Designing a helical minibinder against the anti-sigma F factor antagonist

The binder covers a surface of the Bacillota anti-sigma F factor antagonist where a helix, carrying both greasy and positively charged side chains, lies beside loops bearing acidic ones. The structures and outcomes described here are computed predictions, and none has been verified by measurement.

The target sequence: MEFSMDILKNYLIVKLKGELDHHTSEDVRKKIDQQYYNNNLMNIILDLRGLSFMDSSGIGLIIGRYRNCKERKGRVFIVSTNPYIDRILKMSGLLKIINIYSSIDEAIKD

The starting binder, of 80 residues: SDEEAEEALKEFEDAADFLLDVAEKAVKEGNKKKAERILDNLLDLMDDLMEAVEEAGDDVDAPKSYRKELVKRAKKILKQ

The predicted pose of the binder on its target:
Amino acid sequence: MEFSMDILKNYLIVKLKGELDHHTSEDVRKKIDQQYYNNNLMNIILDLRGLSFMDSSGIGLIIGRYRNCKERKGRVFIVSTNPYIDRILKMSGLLKIINIYSSIDEAIKD
Amino acid sequence: SDEEAEEALKEFEDAADFLLDVAEKAVKEGNKKKAERILDNLLDLMDDLMEAVEEAGDDVDAPKSYRKELVKRAKKILKQ
Repeated sequence: MEFSMDILKNYLIVKLKGELDHHTSEDVRKKIDQQYYNNNLMNIILDLRGLSFMDSSGIGLIIGRYRNCKERKGRVFIVSTNPYIDRILKMSGLLKIINIYSSIDEAIKD
Repeated sequence: SDEEAEEALKEFEDAADFLLDVAEKAVKEGNKKKAERILDNLLDLMDDLMEAVEEAGDDVDAPKSYRKELVKRAKKILKQ
């Protein structure tokens, strides 16, 4: 699992590469939260285009960040163009509460 | 509502067919471990759907029947 983070205005942009599962989710969660709160940000963009696999641990990570952002009147945005990941997101019900976009620019415009 | 649960199940079934095809391809390519991970993940997600339907007070008969079918399909895929 590799990931990188950038800050743009009040957005934390998180790009994930590899597998988001029970082995990797805790480390990713901790680093996201550290950056999000230390920089007093509002919004999170999760760029999942580099993911090859995601399980319920990854879903839980997304839900937790959704709740964190909501407490601050912020939003979570998902960027994905991967049919496999998109189906996982649909099966979890997340697309009912979080919008999905094909690019970071499209997520920011919304 | 029972209508919302039926819609959610149909959406789940549609997505599950895709994952089942990916798992079957993985077995045919000799990667049974990848197939098992996909199928285990699918069953975990199915269990999450059933919990949500039950917590909403909706009828769980159709989801339960589908879960049984899903287990049968998963076993058939892994036996190839």

At the start, the binder's first helix lays F12, A15, F18, L19 and V22 across target P83, Y84, R87 and M91. Its second helix reaches the loops with R37 and N41, and target M91 with L42 and L45. Each mutant is compared with the parent, the best design so far. Swaps always refer to the binder.

Carrying A15D, R37K and L45P, the binder is predicted to bind far worse than the parent, and it has no reliable placement on the target. In the parent, A15 rests on target R87 and M91, R37 forms salt bridges to target E19 and D21, and L45 covers target I88 and M91. A proline inside the second helix is a plausible culprit, though the swaps cannot be separated.

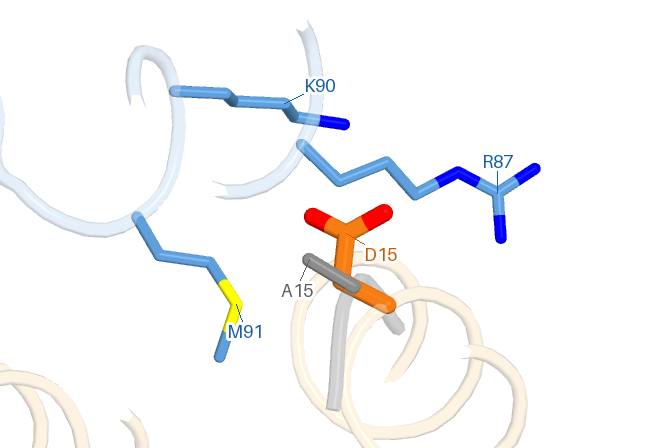
A15D beside target R87, K90 and M91, with the old side chain gray, the new one orange and target residues blue. These views use one predicted model apiece and draw its polar contacts as dashes; the description keeps to bonds found in a majority of the models.

The predicted verdict on binding for F18I is much worse. F18 lies against target P83, Y84 and R87, whereas the mutant finds no dependable pose. A flat ring probably suits this patch better than isoleucine, which branches close to the backbone.

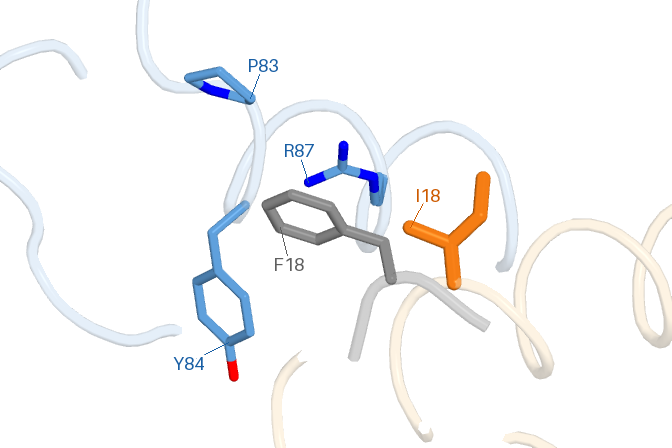
F18I with target P83, Y84 and R87.

After A15D and E29S, the modelled affinity is higher, and this mutant becomes the parent. D15 keeps the alanine's contacts and adds salt bridges to target R87 and K90. Binder I38 also gains target Y84 and L45 gains S92, while binder E11 loses its bridge to K96, N41 leaves F53 and L42 leaves M91. Position 29 makes no lasting contact either way, so the acid beside basic residues is the likelier cause. Evidently A15D need not be harmful, despite the first mutant.

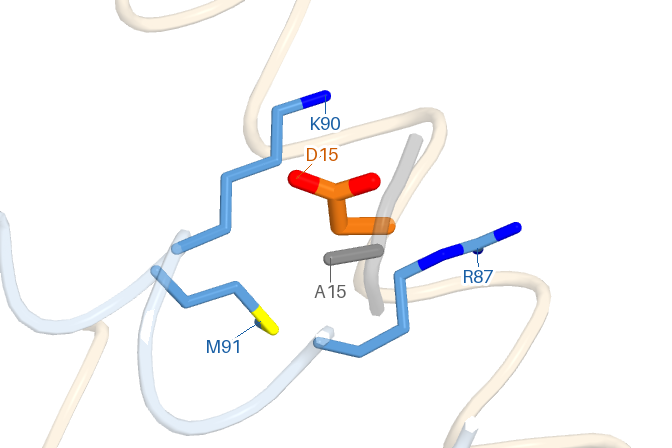
A15D with target R87, K90 and M91.

It seems from the model that the D15E, R37L variant binds far less strongly than the parent, with no trustworthy pose. Glutamate keeps the charge facing target R87 and K90 but lengthens its reach. Leucine cannot replace the salt bridges from R37 to target E19 and D21. Either swap could be responsible.

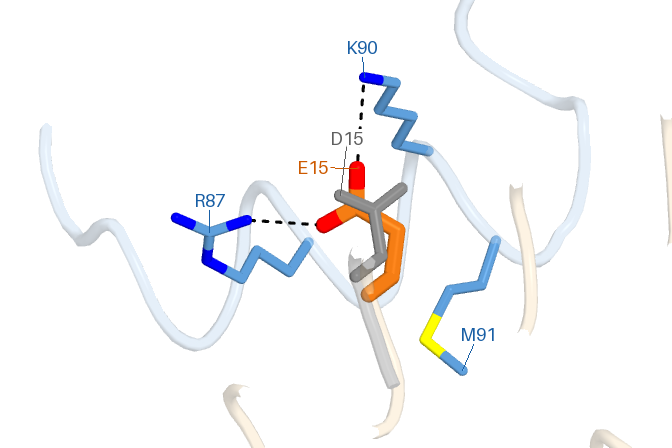
D15E with target R87, K90 and M91.

With F12Y, A16E and L19P, the binder is expected to bind far worse, and its position becomes uncertain. Parent residues F12, A16 and L19 all border target M91, A16 only lightly, and L19 also meets Y84 and I88. The swaps bring a hydroxyl and a charge to this greasy area and put a proline mid-helix, any of which might hurt.

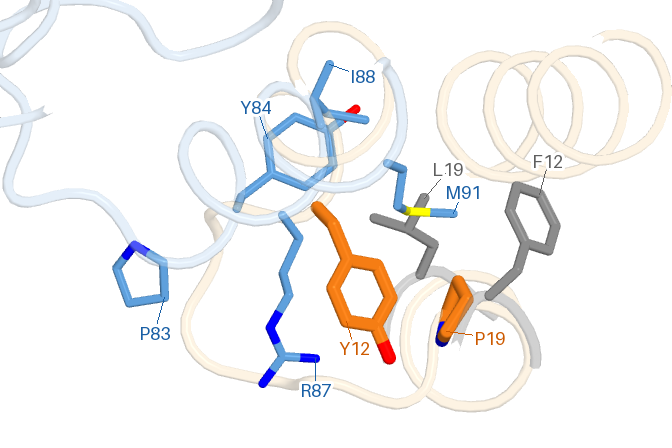
L19P and F12Y laid onto the parent's pose, with target Y84, I88 and M91.

For A16L with F18M, the computed verdict is much worse binding, without a settled pose. Leucine adds bulk where A16 just grazes target M91, and flexible methionine replaces the ring lying on target P83, Y84 and R87. The result echoes F18I, but crowding at position 16 could also explain it.

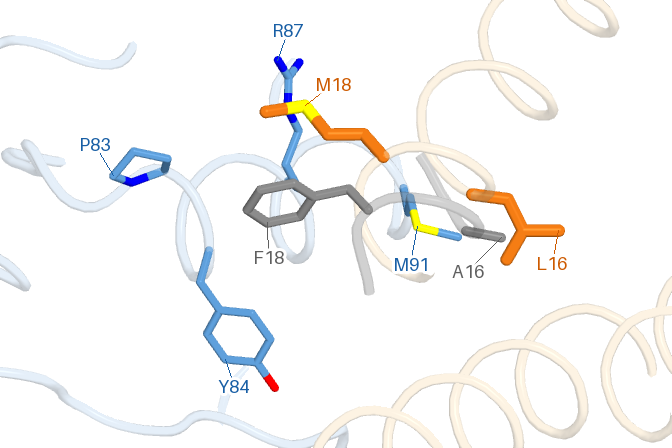
F18M and A16L with target P83, Y84, R87 and M91.

After D15W, R37N and N41R, the predicted affinity is far lower, and the model cannot place the binder reliably. The swaps remove the charges that pair with target R87 and K90 and with target E19 and D21. They also replace N41, which hydrogen-bonds to the backbone of target M54 and rests against D55. The loss cannot be assigned to any one of them.

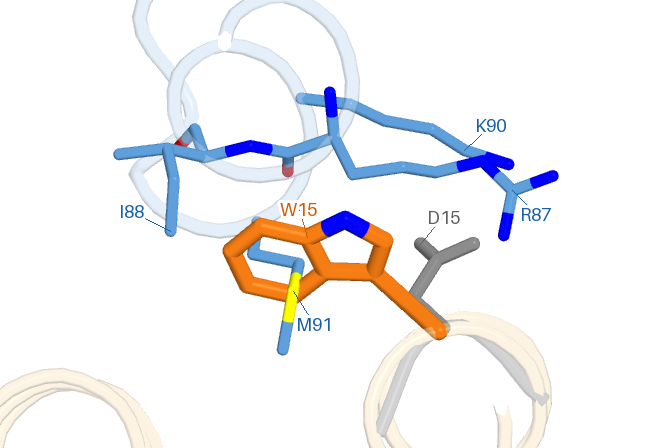
D15W laid onto the parent's pose, with target R87, K90 and M91.

The L19W variant appears in the model to bind far less strongly than the parent, and no convincing pose emerges. L19 sits against target Y84, I88 and M91. Tryptophan is also hydrophobic, so the likely trouble is that it is too large for this space.

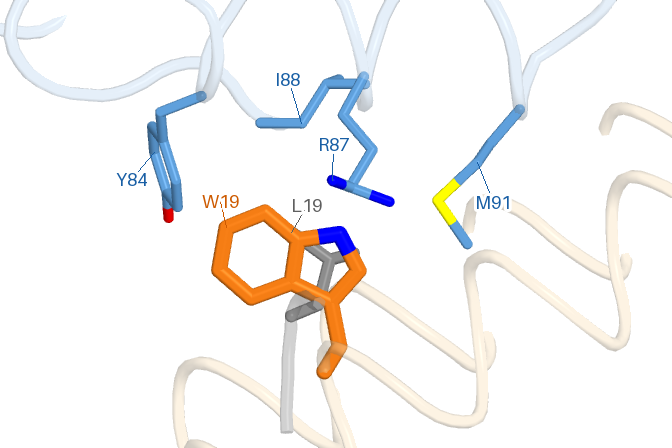
L19W with target Y84, R87, I88 and M91.

Carrying D15N and N41R, the binder is predicted to bind far worse, again without a clear placement. Asparagine keeps the size of D15 but lacks the charge for target R87 and K90. Arginine might pair with target D55, yet may be too long to reproduce the hydrogen bond from N41 to target M54. Either change may account for the drop.

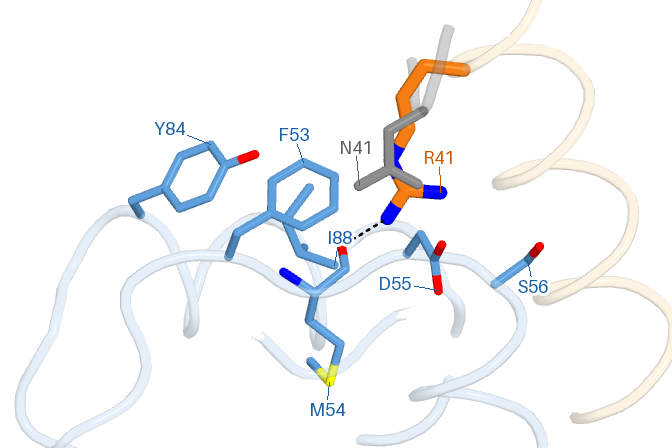
N41R with target F53, M54 and D55.

The modelled verdict for L19T is improved binding, and it is carried forward. Where leucine presses on target Y84, I88 and M91, threonine only brushes Y84, R87 and M91. Meanwhile binder L42 regains target M91 and L45 gains I88. A smaller residue here may let the second helix settle against the target, which would also fit the result for tryptophan.

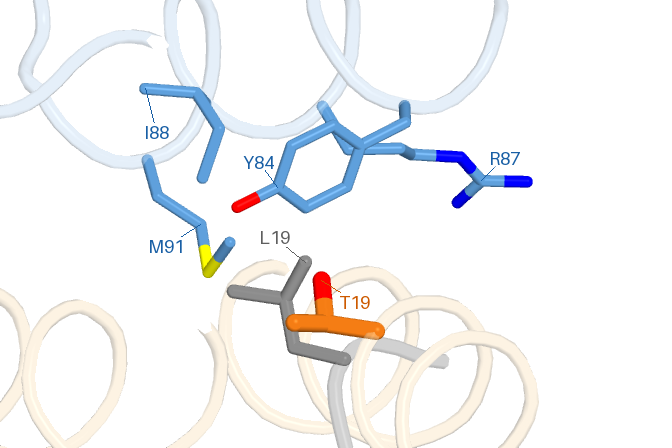
L19T with target Y84, R87, I88 and M91.

After D14G, the expected affinity is about the same, so the parent stays. Aspartate and glycine both make only glancing contact with target R87, suggesting that this side chain contributes little.

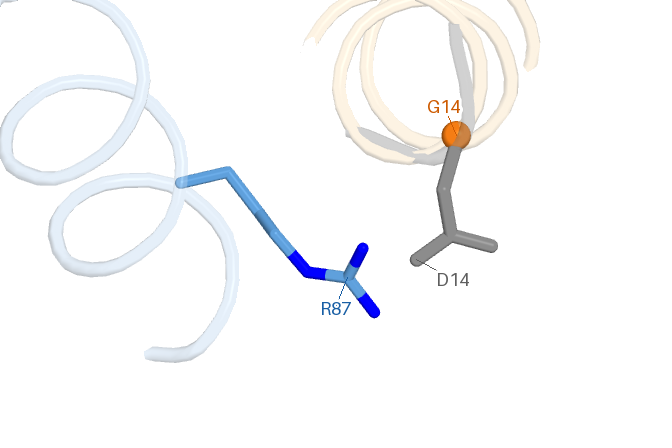
D14G with target R87.

The D21G, K34M, A52S variant seems, by prediction, to bind more strongly, and it becomes the parent. K34 has no lasting contact, while M34 lightly touches target E19 and F53. Binder positions 21 and 52 have no steady contact before or after, and L45 loses target I88. These small changes do not clearly explain the gain or single out a swap.

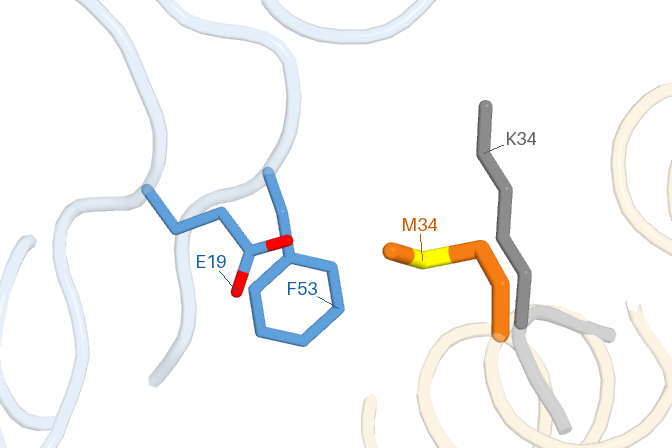
K34M with target E19 and F53.

With T19L, K32P and Y66F, the binder is computed to bind worse than the parent. The restored leucine again meets target Y84, I88 and M91, but binder L42 loses M91, V22 loses Y84, and D14 loses a salt bridge that it makes to R87 in this parent. That fits a preference for threonine at 19. Positions 32 and 66 stay clear of the target, though proline in the second helix could also cost something.

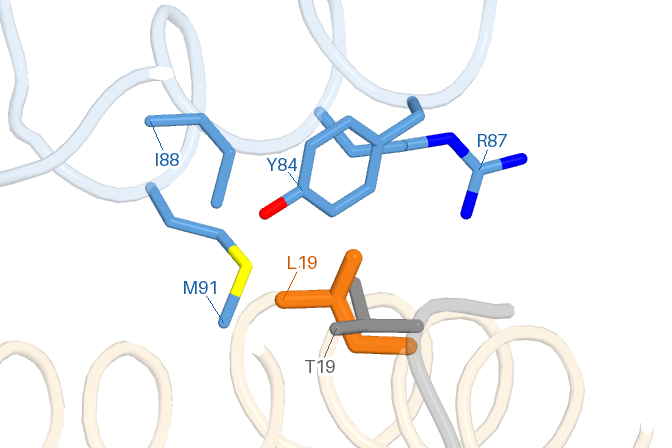
T19L with target Y84, R87, I88 and M91.

The predicted verdict for D14Q is steady binding, and the swap is not kept. The salt bridge to target R87 gives way to a faint contact. That bridge appears dispensable, perhaps because binder D15 already pairs with the same arginine.

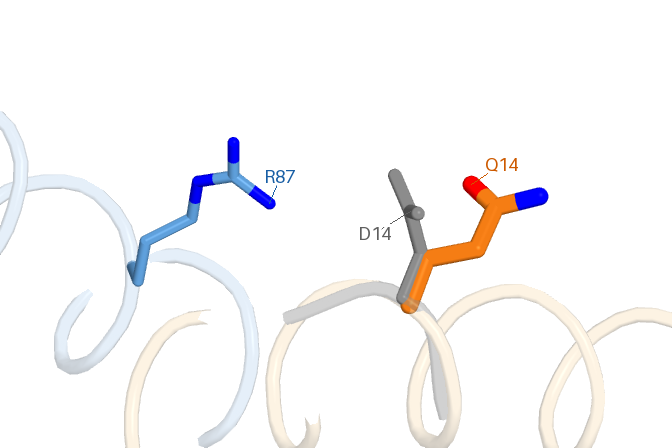
D14Q with target R87.

After F12L and F18A, the modelled affinity is lower. L12 still covers target M91, but A18 keeps only R87, giving up P83 and Y84. Binder D14 and D15 both lose their bridges to target R87, while E11 gains one to K90 and L45 regains I88. The missing ring at 18 is the likelier cause. This mutant still docks, unlike F18I in an earlier parent, so ring loss alone may not explain that larger drop.

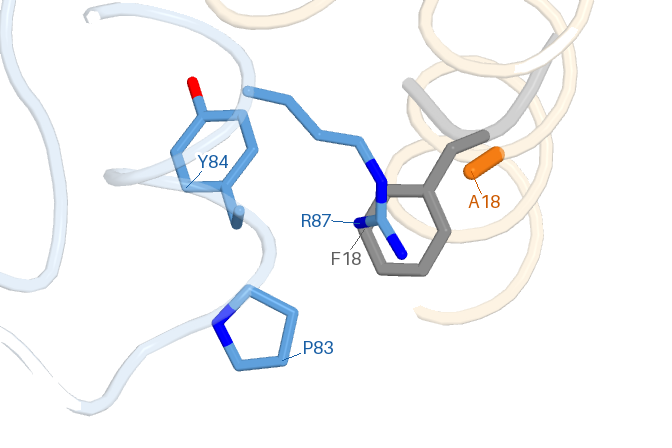
F18A with target P83, Y84 and R87.

The M34R, D58Y, P63H variant looks, in the model, to bind about as strongly as the parent, which is retained. R34 trades light contact with target E19 and F53 for a hydrogen bond to the backbone of target S52. Binder L45 gains target I88, D14 loses its bridge to R87, and positions 58 and 63 make no lasting contact. Position 34 seems able to accept quite different side chains.

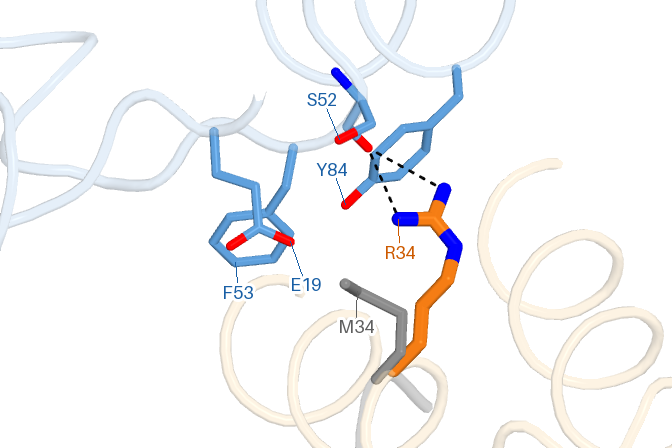
M34R with target E19, S52 and F53.

The best design carries A15D, L19T, D21G, E29S, K34M and A52S. It is predicted to bind far better than the start, with a confidently modelled interface.

Its sequence: SDEEAEEALKEFEDDADFTLGVAEKAVKSGNKKMAERILDNLLDLMDDLMESVEEAGDDVDAPKSYRKELVKRAKKILKQ

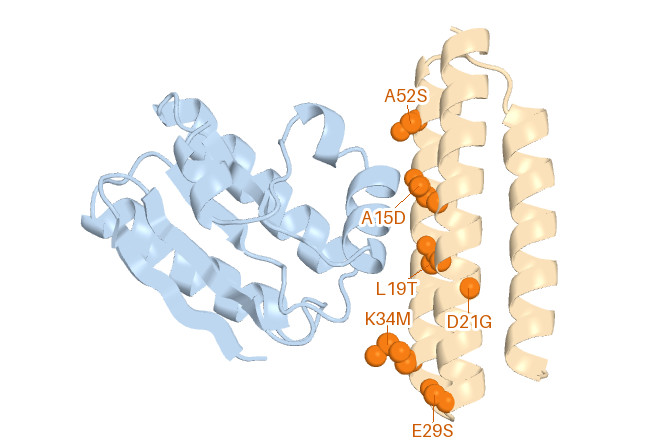
The final complex, with the target pale blue, the binder pale orange and side chains that differ from the start as orange spheres.

Along the target's helix, the predictions favor aspartate at binder position 15 to pair with R87 and K90, phenylalanine at 18 against P83, Y84 and R87, and threonine over the larger leucine or tryptophan at 19. Hydrophobic residues complete the patch, with binder F12, L42 and L45 around target M91, and V22 and I38 on target Y84.

At the loops, the favored designs keep binder R37 bridging target E19 and D21, and N41 bonded to the backbone of M54, although neither was swapped alone. Binder positions 14 and 34 look tolerant. The predictions argue against bulk at 19, replacing the ring at 18 and, less directly, prolines within the contacting helices. More contact at a single position does not reliably improve predicted binding.